# Shaping an antibody interface with S-adenosylhomocysteine hydrolase

The target was bacterial S-adenosylhomocysteine hydrolase, possibly a single domain of it: MKNSKTLTTRVTERIARKRAKVLIREDFTDLGGYDQVGRILQALVRDGKLIKIGYGLYAKTRISTLNGSTVPAAPLPTLAKEALKRLGVSITPTRAEIDYQQGRSTQVPTGRLIGIQKRFNRKISFKEATINYELNTRQVPY

The starting antibody Fv had a heavy chain (HC) and a light chain (LC), each numbered sequentially: VH: EVQLVESGGGLVQPGGSLRLSCAASGFTFDAYETHWVRQAPGKGLEWVAVIDYVIGKAAYADSVKGRFTISADTSKNTAYLQMNSLRAEDTAVYYCARENSDGGPRLDYWGQGTLVTVSS VL: DIQMTQSPSSLSASVGDRVTITCRASQDISNYLAWYQQKPGKAPKLLIYSASSLQSGVPSRFSGSGSGTDFTLTISSLQPEDFATYYCQQSKNLPWTFGQGTKVEIK

Predicted structure:
Amino acid sequence: MKNSKTLTTRVTERIARKRAKVLIREDFTDLGGYDQVGRILQALVRDGKLIKIGYGLYAKTRISTLNGSTVPAAPLPTLAKEALKRLGVSITPTRAEIDYQQGRSTQVPTGRLIGIQKRFNRKISFKEATINYELNTRQVPY
Amino acid sequence: EVQLVESGGGLVQPGGSLRLSCAASGFTFDAYETHWVRQAPGKGLEWVAVIDYVIGKAAYADSVKGRFTISADTSKNTAYLQMNSLRAEDTAVYYCARENSDGGPRLDYWGQGTLVTVSS
Amino acid sequence: DIQMTQSPSSLSASVGDRVTITCRASQDISNYLAWYQQKPGKAPKLLIYSASSLQSGVPSRFSGSGSGTDFTLTISSLQPEDFATYYCQQSKNLPWTFGQGTKVEIK
Repeated sequence: MKNSKTLTTRVTERIARKRAKVLIREDFTDLGGYDQVGRILQALVRDGKLIKIGYGLYAKTRISTLNGSTVPAAPLPTLAKEALKRLGVSITPTRAEIDYQQGRSTQVPTGRLIGIQKRFNRKISFKEATINYELNTRQVPY
Repeated sequence: EVQLVESGGGLVQPGGSLRLSCAASGFTFDAYETHWVRQAPGKGLEWVAVIDYVIGKAAYADSVKGRFTISADTSKNTAYLQMNSLRAEDTAVYYCARENSDGGPRLDYWGQGTLVTVSS
Repeated sequence: DIQMTQSPSSLSASVGDRVTITCRASQDISNYLAWYQQKPGKAPKLLIYSASSLQSGVPSRFSGSGSGTDFTLTISSLQPEDFATYYCQQSKNLPWTFGQGTKVEIK
């Protein structure tokens, strides 16, 4: 009979040690099989420890002061930008962001439109909020 | 170093408007909820408003509901308090404060405050 | 709304004294209670959160206790820099509410 940490324990400890508010499937490839890790992550979503925001993308959670509900630990645009960078997708300013920054518009951008240099189509969402992409091959990445 | 700096206070007539700003630095602004708390001269602390950037919603004290609007521009790390239909009883120092909820909700950093005086 | 009642409203104490301030909530707030210190002309400073957790950088002479409706802030040996006004604050429900304050004065 061997005493070893379960895969669930190793996954949970990995999550607790990461400073990032978003987790990607690639964060766990050294710990166990893809399907086994996937089932553990889904169990954590069921338990309210994580929120799935897209395919292979999970957010850490917190409790909202406003209504007591479980919400992602950071805004969806913030999580999406972190996830995109970790997936190798270069992020650029949008036209709306450039216009606002340069004083040509007074309308504050929401951040749910993210400028990208290469096509990327993975859906990132939470409840009614969805991230959309603007392909900006002429913009310098952030 | 976590910093919050309020600005925009001043003298205003009853019925007038002001917009306060809360400029944040030294932390990830949109990962924390922002509150406004006020203190009338010689009086205690009164909670005014909160904005939660994740759910994109705000809440207000009954004394200011319908007259004040909290908002933010997260690209500038700045929160705002738009104050309309000001009354003499709104005279106070206005603080912005950061909510930390890790290990329990509390206001762990406060700005220095900005004075709003409402008088004729 | 949850009402917070502090006592005493003020007290006089000497350096080295043990000081106790109490705070009562009008309904059960579990441990969702914070304590703040405020000096004249300055912003409040967080001392204690979750009833008994000491904020980073706060001296260990400050401690908090209680749960439910009755809470206590204790300063074990009062120092010259501790003469200030102290506020409790519940964070269980909006609107967040503060006690009326306790002014600690030099005797």

All structures and binding changes came from computational predictions, not from measurements.

## The contacts around target Arg62 and Leu66

The first mutant carried alanine in place of HC Val54 and tyrosine in place of HC Ile55, both in CDR-H2. The valine had rested against target Arg62, Val71, Ala74 and Pro75, and the isoleucine against Leu66. Modeling suggested that the binder lost affinity, so the starting design remained the parent. No reliable bound structure emerged. Lost packing or crowding by the ring could have been responsible.

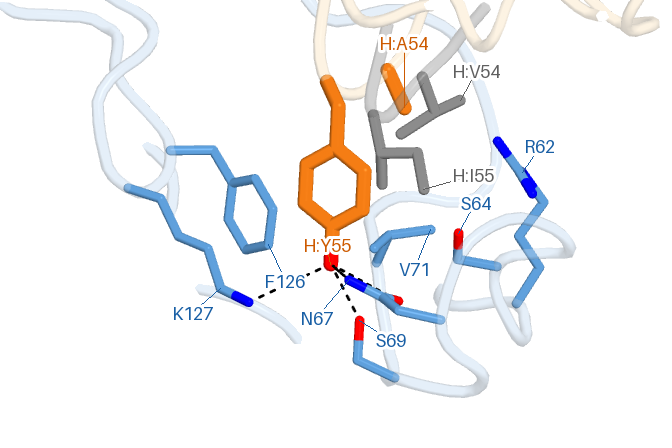
Alanine in place of HC Val54 and tyrosine in place of HC Ile55, with old side chains gray, new ones orange, and target residues including Arg62, Ser64 and Val71 blue. These views use one predicted model apiece and draw its polar contacts as dashes; the text follows the consensus of the predictions, so the two can differ.

Next came aspartate in place of HC Glu33, a CDR-H1 residue that had formed a salt bridge with target Arg62 and a hydrogen bond with Thr65. This mutant was predicted to be a far stronger binder and became the parent. Asp33 kept the salt bridge but not the hydrogen bond, and HC Val50 lost its contact with target Leu66. The shorter side chain may have fitted more easily beside the arginine.

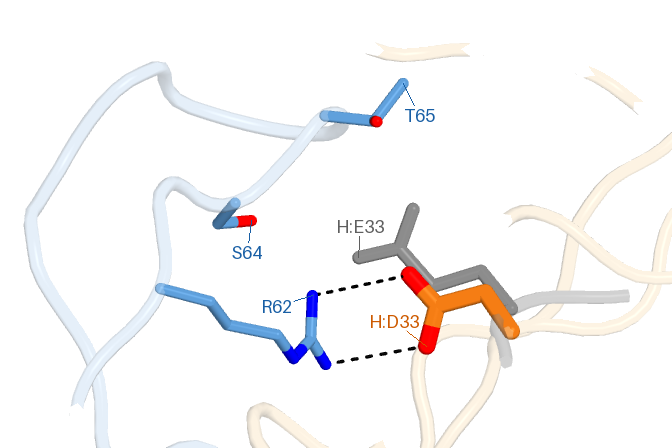
Aspartate in place of HC Glu33, beside target Arg62, Ser64 and Thr65.

In CDR-L3, valine was tried in place of LC Leu94, which had leaned on target Thr65 and Leu66. Once this substitution was made, the binder was expected to grip more loosely than the parent, and it was dropped. Valine only grazed the two residues, probably because it lacked leucine's reach.

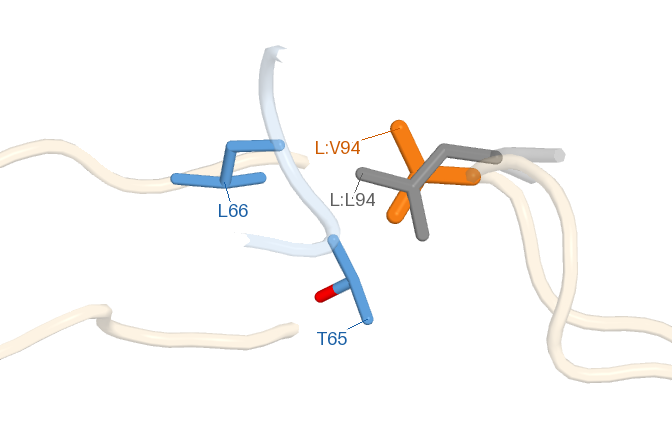
Valine in place of LC Leu94, beside target Thr65 and Leu66.

## CDR-H1 and its neighboring loops

Another mutant had asparagine in place of HC Asp30, which had lain against target Pro75 and hydrogen-bonded to Thr78 in a helix. With the amide introduced, predicted affinity fell sharply, and aspartate stayed. Both contacts survived, so they did not explain the loss. The negative charge itself may have mattered.

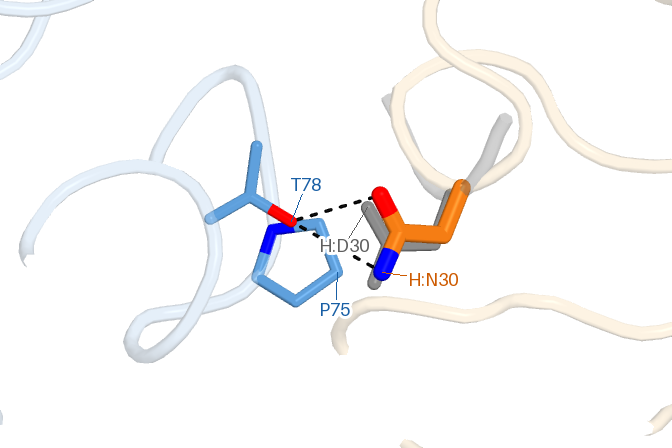
Asparagine in place of HC Asp30, near target Pro75 and Thr78.

In CDR-H3, threonine went in place of HC Ser101, which had made no consistent contact with the target. Modeling indicated a gain in affinity, and this mutant became the parent. Thr101 brushed target Arg62 and Ile63. Its extra methyl group perhaps added a little packing on that strand or steadied the antibody loop.

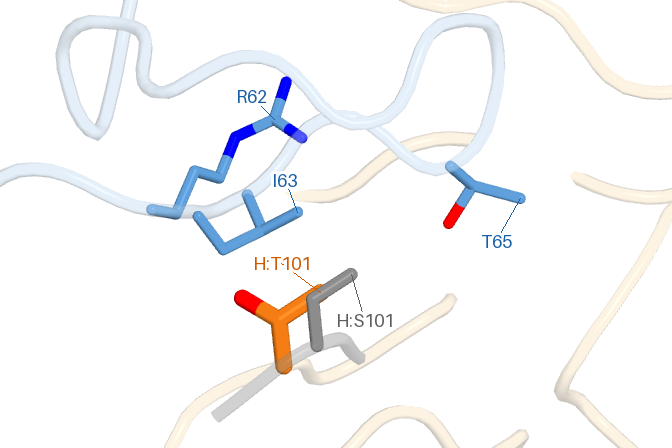
Threonine in place of HC Ser101, near target Arg62, Ile63 and Thr65.

Back in CDR-H1, isoleucine was put in place of HC Thr28, which had lightly touched target Thr78. The mutant was predicted to bind about as well as the parent and was not retained. Ile28 skimmed target Thr78 and Glu82, while HC Asp30 lost some packing against Thr78. Such marginal contacts seemed to count for little.

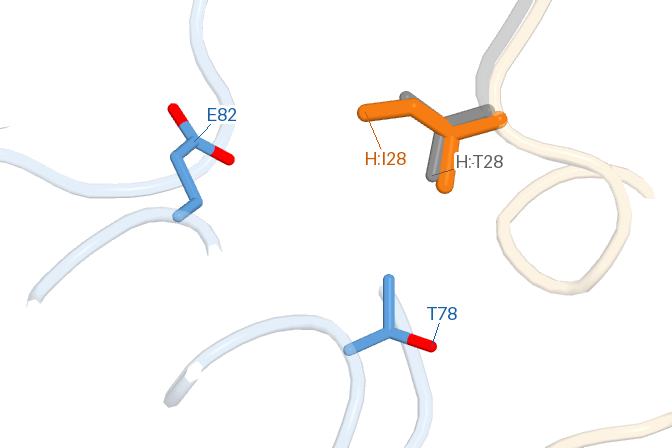
Isoleucine in place of HC Thr28, near target Thr78 and Glu82.

Serines were then introduced in place of HC Asp33, the salt-bridge partner of target Arg62, and HC Ala58, which had grazed target Leu66 from CDR-H2. Once both substitutions were made, the binder was expected to grip more tightly, and both were carried forward. Ser33 only brushed Arg62, and Ser58 remained in faint contact with Leu66. Elsewhere, HC Val50, Val54 and Ile55 gained packing on target Leu66, Pro72 and Val71, respectively, while LC Leu94 lost its packing on Thr65. A smaller residue at position 33 may have let CDR-H2 settle closer, outweighing the lost salt bridge, but neither serine was tested alone.

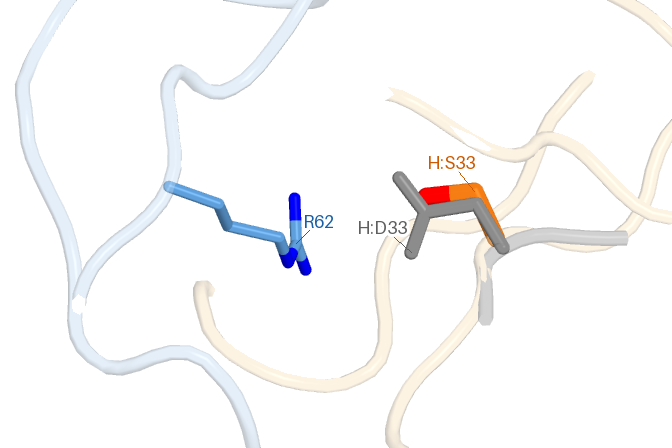
Serine in place of HC Asp33, beside target Arg62.

Leucine was next placed at HC Ala31, a CDR-H1 residue nestled against target Lys21 and Ala74. With leucine introduced, computed affinity fell steeply, and the parent was kept. Leu31 touched the same two residues, but HC Val50 lost its hold on target Leu66. The added bulk may have nudged the binder out of position.

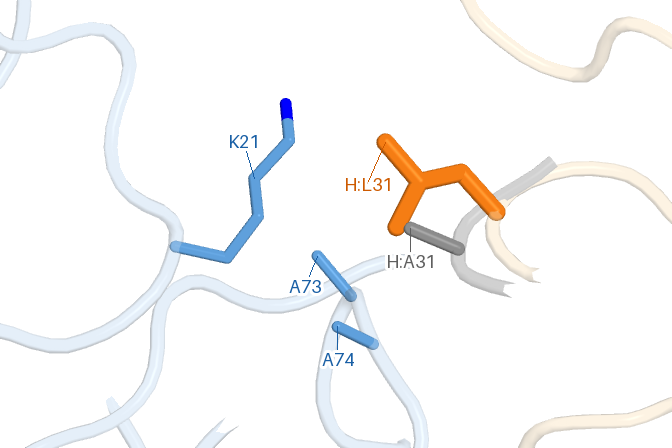
Leucine in place of HC Ala31, near target Lys21, Ala73 and Ala74.

## The heavy chain across target Pro75 and Arg62

Asparagine in place of HC Asp30 returned, now with phenylalanine in place of HC Tyr53 in CDR-H2. The aspartate had engaged target Pro75 and Thr78, and the tyrosine had just reached Pro75. Modeling suggested a large loss of affinity, and the pair was discarded. The contacts were unchanged and offered no explanation. Asparagine alone had already been costly, so the effect of removing the tyrosine hydroxyl remained unclear.

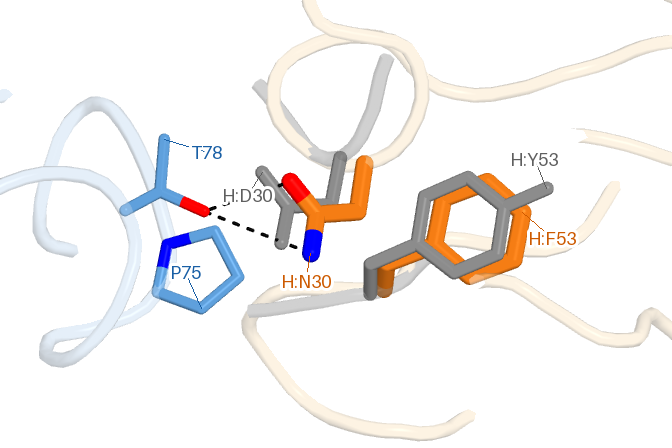
Asparagine in place of HC Asp30 and phenylalanine in place of HC Tyr53, near target Pro75 and Thr78.

The following mutant combined threonine in place of HC Asp52 with isoleucine in place of HC Thr101. From CDR-H2, Asp52 had formed a salt bridge with target Arg62, hydrogen-bonded to Ser64 and pressed against Leu66. Thr101 had skimmed target Arg62, Ile63 and Thr65. The mutant was predicted to be a far weaker binder than the parent and was set aside. It could not be placed reliably on the target. Removing the arginine's remaining salt bridge was a plausible cause, although the isoleucine could have contributed.

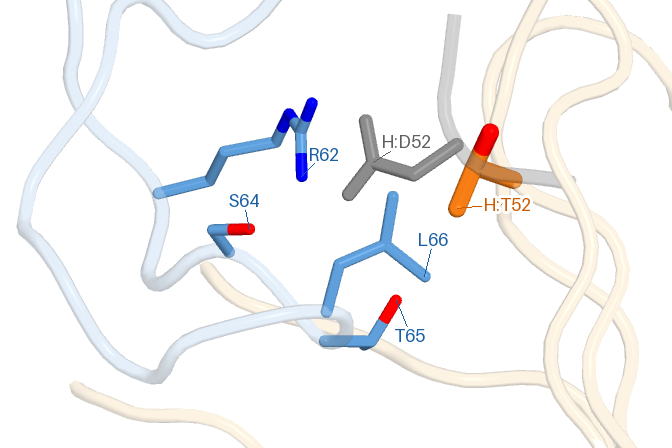
Threonine in place of HC Asp52, beside target Arg62, Ser64, Thr65 and Leu66.

Aspartate in place of HC Ala31 was paired with threonine in place of HC Ser58. The alanine had sat against target Lys21 and Ala74, and the serine had brushed Leu66. Once these changes were made, the expected grip was far looser, and neither was kept. Asp31 gained a salt bridge with Lys21 and still met Ala74, while Thr58 grazed Leu66. Like the leucine mutant, this suggested that position 31 had little room to spare, though the threonine's share was unknown.

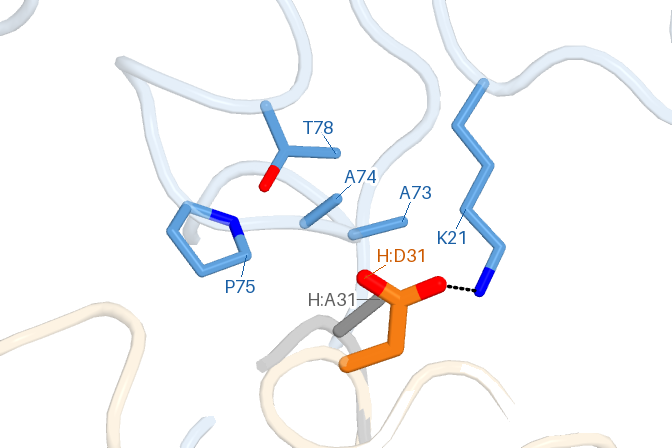
Aspartate in place of HC Ala31, with nearby target residues including Lys21, Ala74 and Pro75.

Alanine then went in place of HC Tyr53, which had made only glancing contact with target Pro75. With the ring removed, predicted affinity fell a long way, and tyrosine stayed. Alanine made a similarly faint contact, leaving the loss unexplained. The ring might have supported the shape of the surrounding antibody loops.

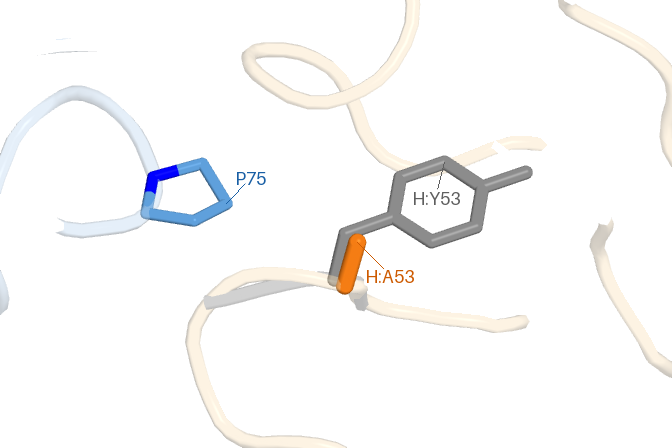
Alanine in place of HC Tyr53, near target Pro75.

## Around the target loop at Thr65 and Leu66

Leucine in place of HC Ile55 came with isoleucine in place of HC Pro105 in CDR-H3. Ile55 had lain against target Leu66 and Val71, and Pro105 against Thr65. Modeling suggested that the binder roughly retained its affinity, and the parent stood. The new residues preserved those contacts, and Leu55 also reached target Ser64. Both sites appeared to tolerate another aliphatic side chain, at least in combination.

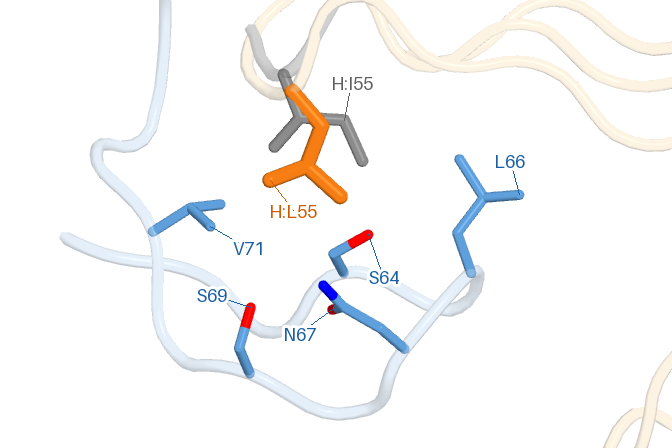
Leucine in place of HC Ile55, with nearby target residues including Ser64, Leu66 and Val71.

Lysines were put in place of HC Tyr32 in CDR-H1 and HC Ala59 in CDR-H2, which had brushed target Lys21 and Leu66, respectively. This mutant was predicted to be a much weaker binder than the parent and was dropped. Lys32 made no lasting contact, and Lys59 only grazed Leu66. Added positive charge may have been unwelcome near target Lys21 and Arg62, but the two substitutions were not separated.

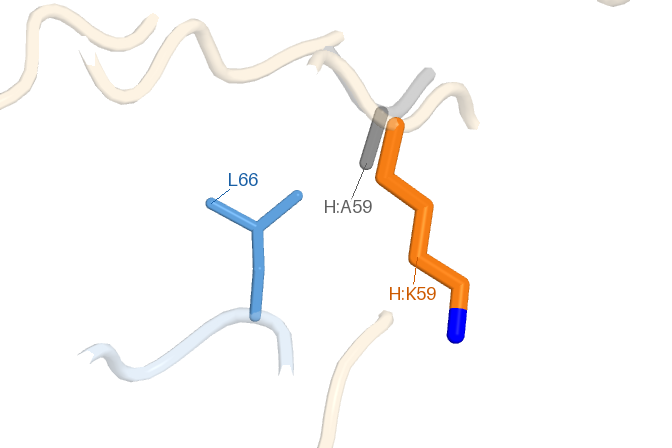
Lysine in place of HC Ala59, near target Leu66.

## The whole interface

The best design carried HC Ser33, Ser58 and Thr101. Its interface was modeled with confidence, and it was predicted to bind far more strongly than the starting design: VH: EVQLVESGGGLVQPGGSLRLSCAASGFTFDAYSTHWVRQAPGKGLEWVAVIDYVIGKSAYADSVKGRFTISADTSKNTAYLQMNSLRAEDTAVYYCARENTDGGPRLDYWGQGTLVTVSS VL: DIQMTQSPSSLSASVGDRVTITCRASQDISNYLAWYQQKPGKAPKLLIYSASSLQSGVPSRFSGSGSGTDFTLTISSLQPEDFATYYCQQSKNLPWTFGQGTKVEIK

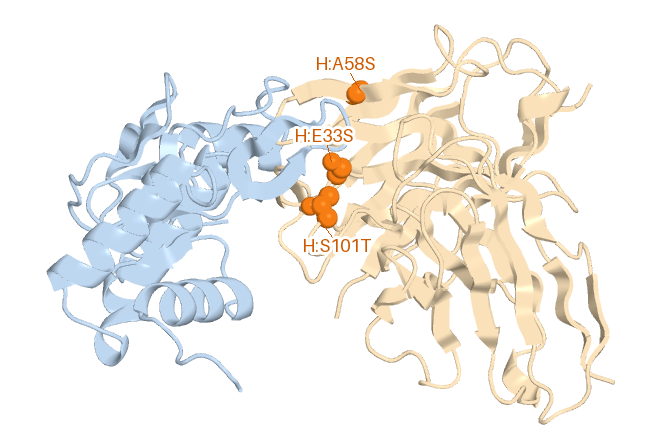
The final complex, with the target pale blue, the binder pale orange and the side chains changed from the start as orange spheres.

The predictions favored aspartate at HC 52, facing target Arg62 and Ser64, and at HC 30, facing Pro75 and Thr78. Nonpolar HC Val50, Val54 and Ile55, with LC Leu94, covered target Leu66 and the stretch from Val71 to Pro75. HC Glu99, HC Pro105 and LC Trp96 surrounded target Thr65, while HC framework residues Asp73 and Lys76 met Tyr100.

Around these contacts, the models preferred alanine at HC 31, a short side chain at HC 33, tyrosine at HC 53 and threonine at HC 101. They disfavored neutralizing HC Asp30, enlarging HC Ala31, and trimming HC Tyr53 or LC Leu94. On the evidence of paired substitutions only, they also argued against replacing HC Asp52, shrinking HC Val54 while enlarging Ile55, and adding lysines at HC 32 and 59.